Researcher: The target is the urease accessory protein UreE from Myroides, possibly just one domain of it: MQEPIYIDEVQFQETLIERVDWFEIEWFETQKHLFKRTTKQGIELHIERKQGHIWQQGDVLYCNGRLLAQVVVKPTLTIQFSVTNGAPIADFTYYIGNRHLPIFIEKETNQLLVPYDGQLYEQVIAKFPTYITLVKQPLHATMLLTQQQTQV

The starting design is a 72-residue minibinder: GEERRELLIKIIKELKKMSKESKVAKEVYEIIIHLLKLRGKTVEELTDSEVEGYLLAYNVLMKYYSEKYPNQ

Co-folded model of the target and the binder:
């Protein structure tokens, strides 16, 4: 039986470290307080953080100064909406927002991404047939569009 | 709720005011007003979910047009 390792320190590093084990999380797990999960190489880690902590790709996990793994966000199937002009963008984003679904933006391309759901996909492909592509990629917390408003 | 509806009303008023001096505000305002007319509802008539739809659309449109027309 393998004893679990309790993580006691987390430090962010933007770039992935070479030859380091991966602690894989799903895009929807970034606010989770407690993990009891096996790393990619088979090491069981127990991690507990304060409520309000946001996990992100690049977080490095330590126990007693020993580096154990780095957090990596798993790729997931996404519905990508091709950004071409303002009116279709507004229609699509209204549709998603009205359903309280999360929407993400790819910073380099400004493409919009929504986590895949089969019923949602059927609805959006019917409504926006020339705009929709399925793409498998990670959805990082930094890509999530908040509904906060800045002063105009 | 009521706070989010008031925010949407405020945003639309500010967009209208700024549209004479900002190409970004003009483009966003015209699209939002067009969608309200197309759906046949005033902001007061929107459900809470529909208000969130317009707020998200506003956010994305502002990003899109601000990048398309920088400093405008």
């Amino acid at each position: 039986m393998q004893e679990p390792i309790y993580i006691d320190e987390v430090q962010f590093q933007e770039t992935l470290i070479e030859r380091v084990d991966w602690f894989e999380i799903e895009w929807f797990e970034t606010q989770k307080h407690l993990f009891k999960r096996t790393t990619k190489q088979g090491i069981e880690l127990h991690i507990e953080r304060k409520q309000g902590h946001i996990w992100q790709q690049g977080d490095v996990l330590y126990c007693n100064g020993r580096l154990l793994a780095q957090v990596v966000v798993k790729p997931t199937l996404t519905i990508q909406f091709s950004v071409t002009n303002g009116a279709p963008i507004a229609d699509f984003t209204y549709y998603i927002g009205n359903r309280h679904l999360p929407i993400f933006i790819e910073k380099e391309t400004n493409q919009l991404l929504v986590p895949y759901d089969g019923q949602l996909y059927e609805q959006v492909i019917a409504k926006f047939p020339t705009y929709i592509t399925l793409v498998k990629q990670p959805l990082h917390a930094t890509m999530l569009l908040t509904q906060q408003q800045t002063q105009v | 709720g009521e706070e989010r509806r008031e925010l949407l009303i405020k945003i639309i008023k500010e967009l209208k005011k700024m549209s004479k001096e900002s190409k970004v505000a003009k483009e966003v305002y015209e699209i939002i007003i067009h969608l309200l007319k197309l759906r046949g509802k005033t902001v007061e008539e929107l459900t809470d979910s529909e208000v969130e739809g317009y707020l998200l659309a506003y956010n994305v449109l502002m990003k899109y047009y601000s990048e398309k027309y920088p400093n405008q």

How does it sit on the target?

Modeller: The structures here are computed rather than measured, so every effect on binding is a prediction. The binder's third helix makes most of the contact, lying along the target helix from I89 to N98 and reaching nearby strands and loops. Its second helix meets target G86, A90, D91 and Y94, while its first touches the target's tail at Q147 and V152.

Researcher: What happens with L55->F, in the binder's third helix?

Modeller: L55 has no lasting contact with the target. Even so, this variant is far less likely to bind than the starting design, by the model. No reliable pose emerges, so contacts cannot explain the loss, though the larger ring may fit poorly among its neighbours.

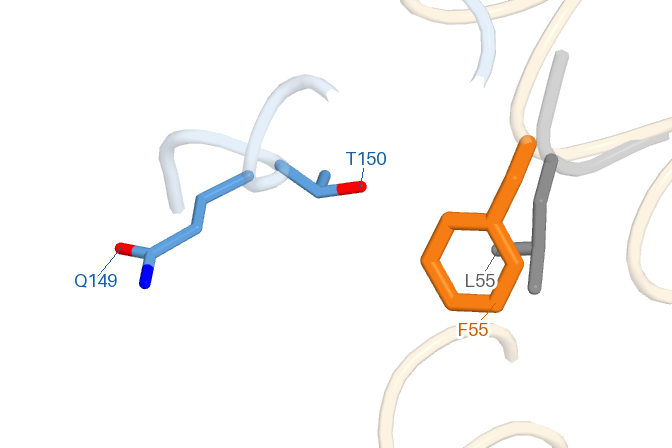
Binder L55->F near target Q149 and T150, with the old side chain gray, the new one orange and target residues blue. In every panel, a dashed line is a polar contact in that particular model; the description keeps to bonds found in a majority of the models.

Researcher: And G53->Y, in the same helix?

Modeller: The glycine only grazes target T93, Y94, G97 and N98. With tyrosine, predicted binding is greatly reduced, and the binder cannot be placed with confidence. Having no side chain probably lets glycine bring the two helices close, leaving no room for a ring.

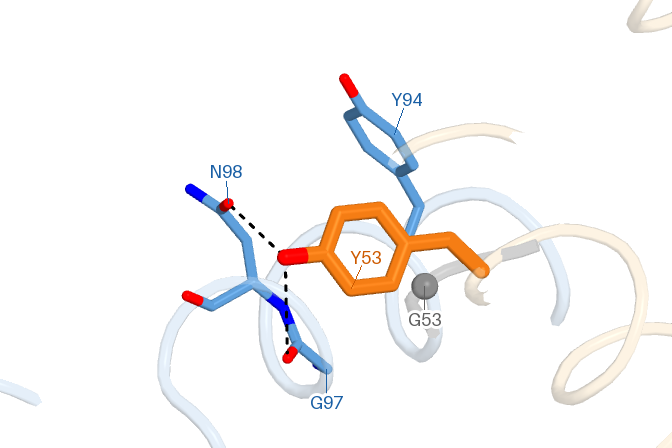
Binder G53->Y with target Y94, G97 and N98.

Researcher: What about a polar residue at binder position 55, L55->Q?

Modeller: This replaces the same leucine, which has no steady target partner, and predicted binding is reduced. Glutamine finds no partner either. Binder S49 and E52 gain hydrogen bonds, but R4 and N59 lose theirs to the backbone of the target's tail, and E14 leaves target V152. Since phenylalanine also fares badly, leucine may help indirectly by supporting the binder's shape.

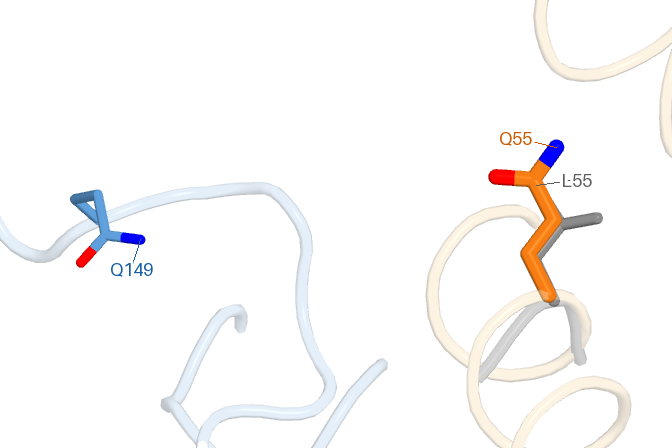
Binder L55->Q near target Q149.

Researcher: How does the neighbouring mutation L56->E fare?

Modeller: Binder L56 rests against target T93, G97, I103 and Q147. The model makes the glutamate variant much less likely to bind and finds no dependable pose for it. A likely reason is the cost of stripping water from a charged group to bury it in a largely nonpolar site.

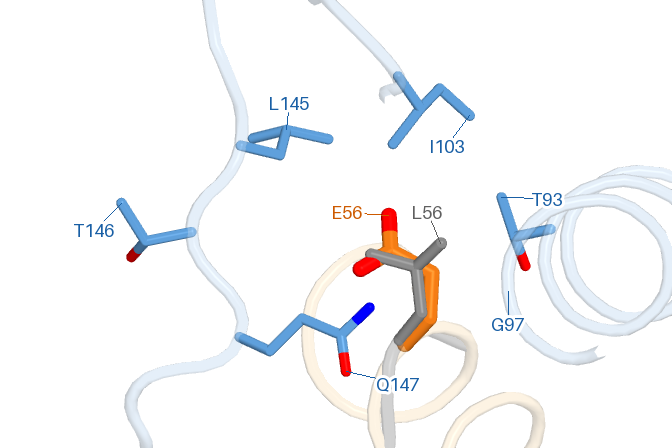
Binder L56->E laid onto the earlier design's pose, with target T93, G97, I103 and L145 to Q147.

Researcher: What does S49->D do, near the start of the third helix?

Modeller: The serine touches target N98 and hydrogen-bonds to H100. Predicted binding is reduced with aspartate. The same contacts persist, so they do not account for the drop; perhaps a neutral hydroxyl sits more comfortably here than a charge.

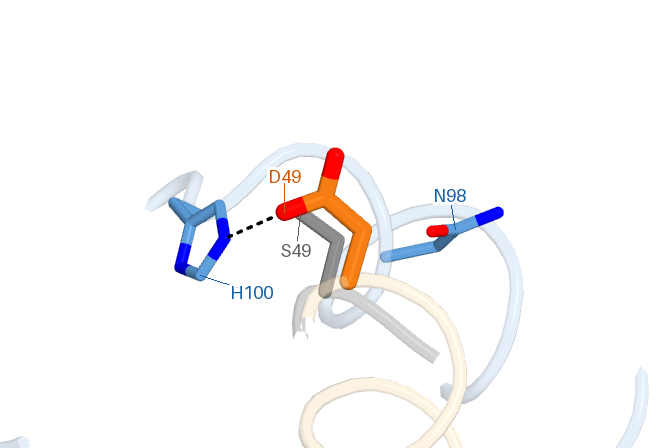
Binder S49->D with target N98 and H100.

Researcher: And E67->A, at the other end of that helix?

Modeller: The glutamate forms a hydrogen bond with target N110. By the model, the alanine variant is less likely to bind. Its methyl group only brushes N110 and cannot make that bond, which plausibly explains the loss. The starting design is still the running best.

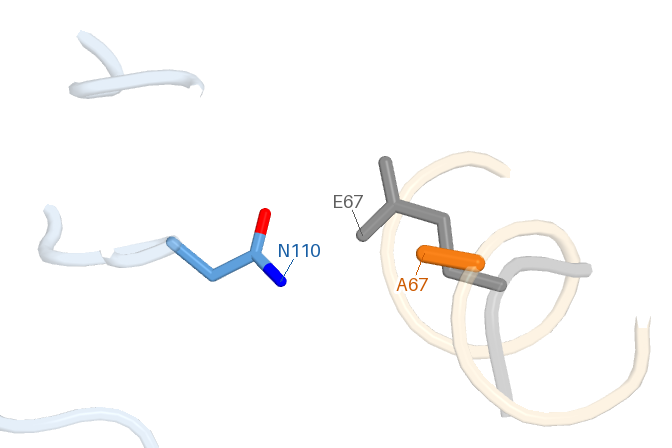
Binder E67->A with target N110.

Researcher: What about K63->F, one turn earlier?

Modeller: Binder K63 lies against target L145. Predicted binding is improved, and this variant becomes the running best. The phenylalanine settles on I105 in a target strand, while binder V60 picks up the contact with L145. An aromatic ring probably suits this hydrophobic patch better than a flexible, charged lysine.

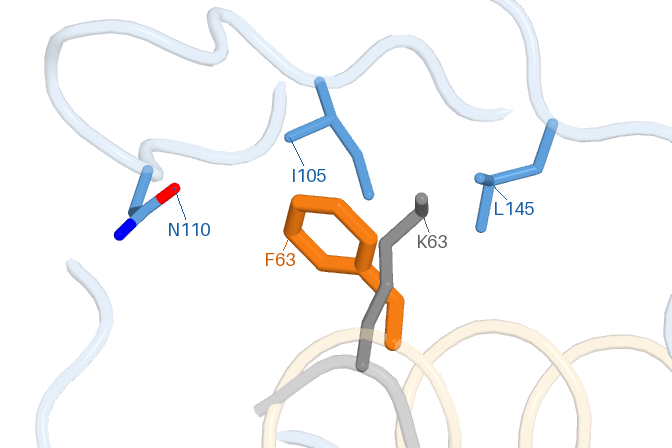
Binder K63->F with target I105, N110 and L145.

Researcher: With F63 carried forward, what does E52->D do?

Modeller: E52, in the binder's third helix, leans on target H100. Shortening it leaves predicted binding about the same, so the mutation is not kept. Aspartate stays against H100 and adds a hydrogen bond to it, while binder S49 switches its own bond from H100 to target N98. This looks like an exchange of partners with little net gain.

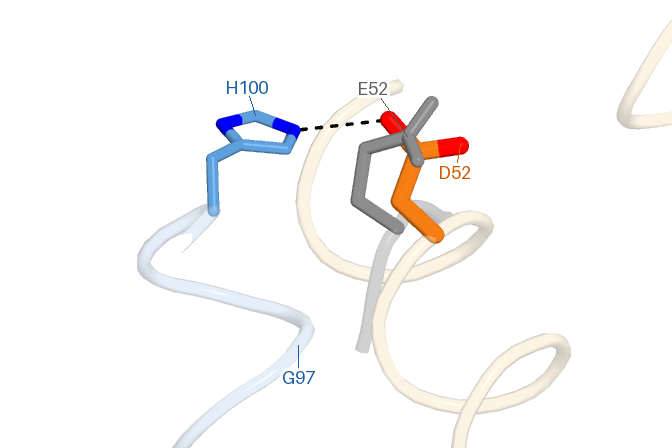
Binder E52->D with target G97 and H100.

Researcher: And E50->F, close by?

Modeller: Binder E50 lies against target Y94, and its backbone hydrogen-bonds to N98. Predicted binding is sharply reduced. No trustworthy pose remains to show why. A ring might seem a good partner for tyrosine, but this spot may need the flexibility or polarity of glutamate.

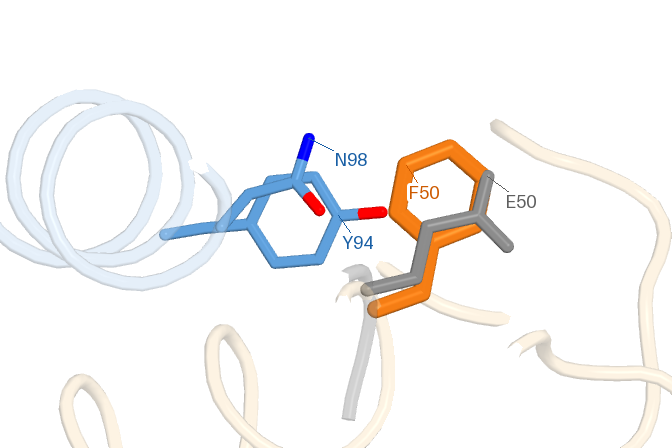
Binder E50->F with target Y94 and N98.

Researcher: How does R39->K fare, in the binder's second helix?

Modeller: The arginine forms a salt bridge with target D91 and rests on Y94. With lysine the design is more likely to bind, by the model, and becomes the running best. Lysine keeps both interactions, and binder L35 now reaches Y94 too. The slimmer side chain may let the helix settle against the target while preserving the charge pair.

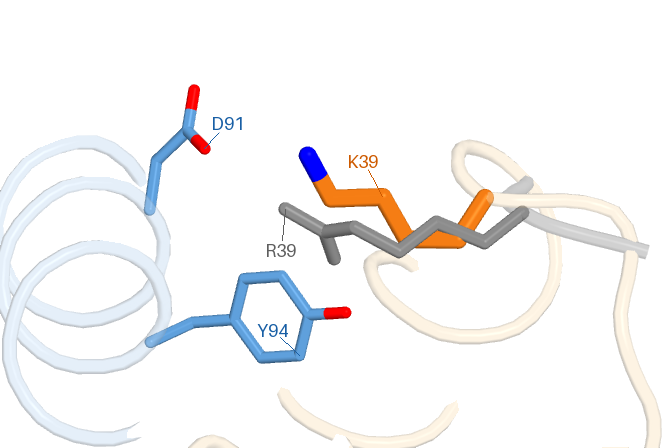
Binder R39->K with target D91 and Y94.

Researcher: On top of K39 and F63, what about V28->A?

Modeller: V28, also in the second helix, makes no consistent contact with the target. Predicted binding is essentially unchanged, and valine stays. Alanine is likewise out of contact; elsewhere, binder A57 gains a contact with target A90 and binder L61 loses one with I89. The position seems to tolerate a smaller residue without benefiting.

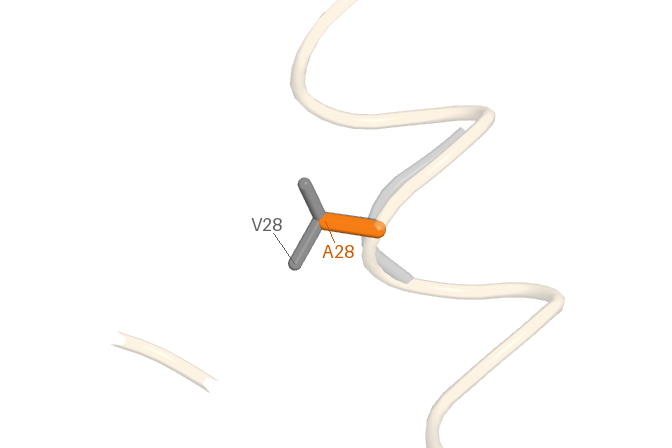
Binder V28->A, with no target residue close enough to draw.

Researcher: What happens with I31->E, a turn along that helix?

Modeller: The isoleucine sits against target G86. This mutation improves predicted binding and joins the running best. Glutamate itself only skims target A90, but contacts shift around it. Binder L35 reaches target D91, and binder N59 and Y64 gain hydrogen bonds to the backbones of target T146 and N110. Meanwhile binder N59, V60 and L61 lose contact with target L145, I89 and G86, respectively. The benefit may come from a small reseating of the binder, since glutamate has no strong contact of its own.

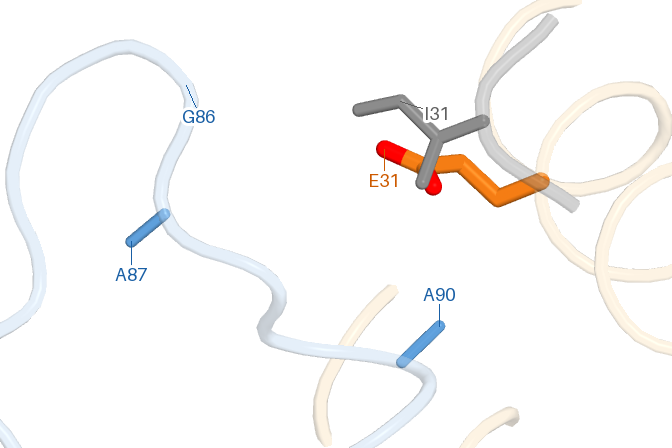
Binder I31->E with target G86, A87 and A90.

Researcher: With E31 also in place, what does I11->L do in the first helix?

Modeller: Binder I11 makes only glancing contact with target T150. The variant is about as likely to bind as the running best, by the model, and is not carried forward. Leucine has no persistent target contact, suggesting that this peripheral position accepts either hydrophobic shape.

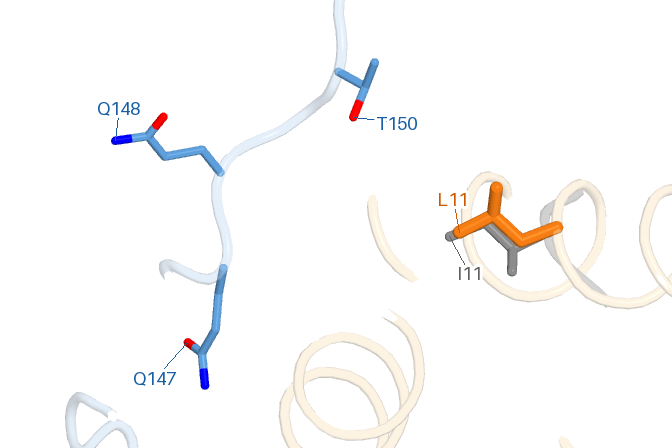
Binder I11->L near target Q147, Q148 and T150.

Researcher: And Y64->I, back in the third helix?

Modeller: The tyrosine spreads across target V83, I89, I105, N110 and L112, and hydrogen-bonds to the backbone of N110. Predicted binding shows no clear change, so Y64 remains. Isoleucine retains only V83 and I89. Covering those hydrophobic residues may be what matters most here, though the lost contacts alone would have suggested a penalty.

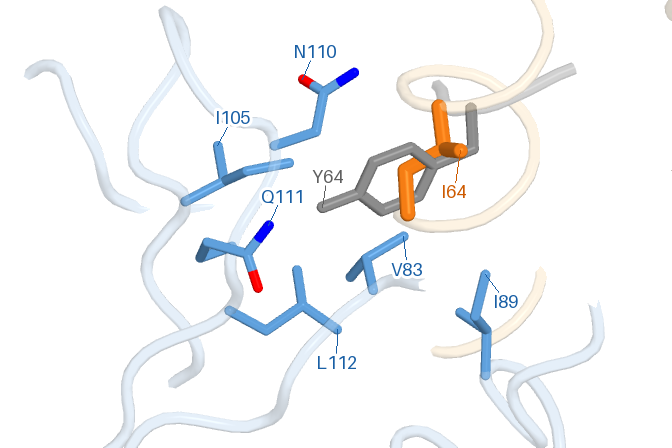
Binder Y64->I with target V83, I89, I105 and N110 to L112.

Researcher: What about L61->F?

Modeller: Binder L61 nestles against I89 and A90 on the target helix. Phenylalanine makes the design far less likely to bind, by the model. The ring touches the same residues, while binder L35 loses target D91 and binder K39 is no longer near the like-charged target K127. Those shifts hardly explain so large a drop, but the extra bulk may disturb how closely the helices fit.

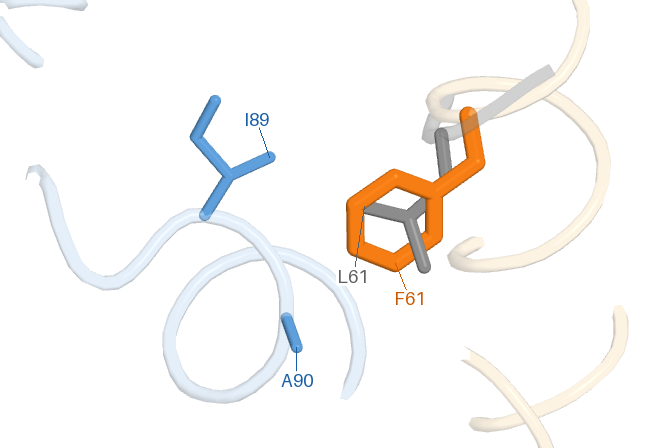
Binder L61->F with target I89 and A90.

Researcher: How does L56->I fare?

Modeller: In the running best, L56 contacts target I96, G97 and I103. Predicted binding is greatly reduced. Isoleucine keeps G97 and I103 but trades I96 for T146, and binder S49 moves its hydrogen bond from target H100 to N98. Taken with the glutamate variant, this suggests that the site needs leucine's shape as well as its nonpolar character. Isoleucine branches nearer the backbone and may not reach in the same way.

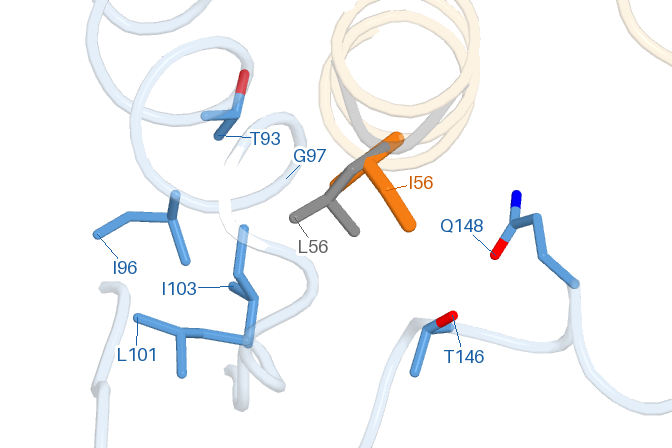
Binder L56->I with target residues including I96, G97, I103 and T146.

Researcher: Which design is best overall?

Modeller: The one combining K63->F, R39->K and I31->E. By the model it is far more likely to bind than the starting design, and its interface is predicted with confidence. Its sequence is: GEERRELLIKIIKELKKMSKESKVAKEVYEEIIHLLKLKGKTVEELTDSEVEGYLLAYNVLMFYYSEKYPNQ

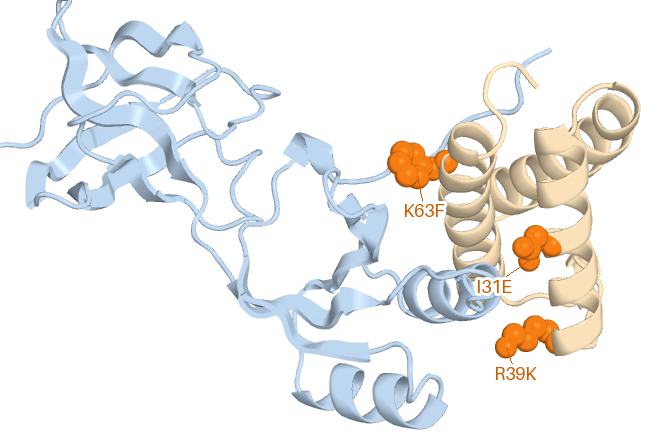
The whole final complex, with the target pale blue, the binder pale orange and side chains that differ from the start as orange spheres.

Researcher: What does this target want from a binder?

Modeller: The predictions favor a closely fitting third helix, with glycine at 53 facing the target helix, leucine at 56 against target I96, G97 and I103, and leucine at 61 against I89 and A90. Further along, they favor phenylalanine over lysine at 63, beside target I105, and accept tyrosine or isoleucine at 64, over target V83 and I89.

Around that core they favor polar binder residues: serine at 49 by target H100, glutamates at 31, 50 and 67, and lysine at 39 paired with target D91. Either acidic residue serves at 52. They argue against aromatic replacements at binder positions 50, 53, 55 and 61, and against a negative charge at 49 or 56. Leucine is worth keeping at 55 despite its lack of steady target contact, and at 56 even its isomer isoleucine is predicted to be a poor substitute.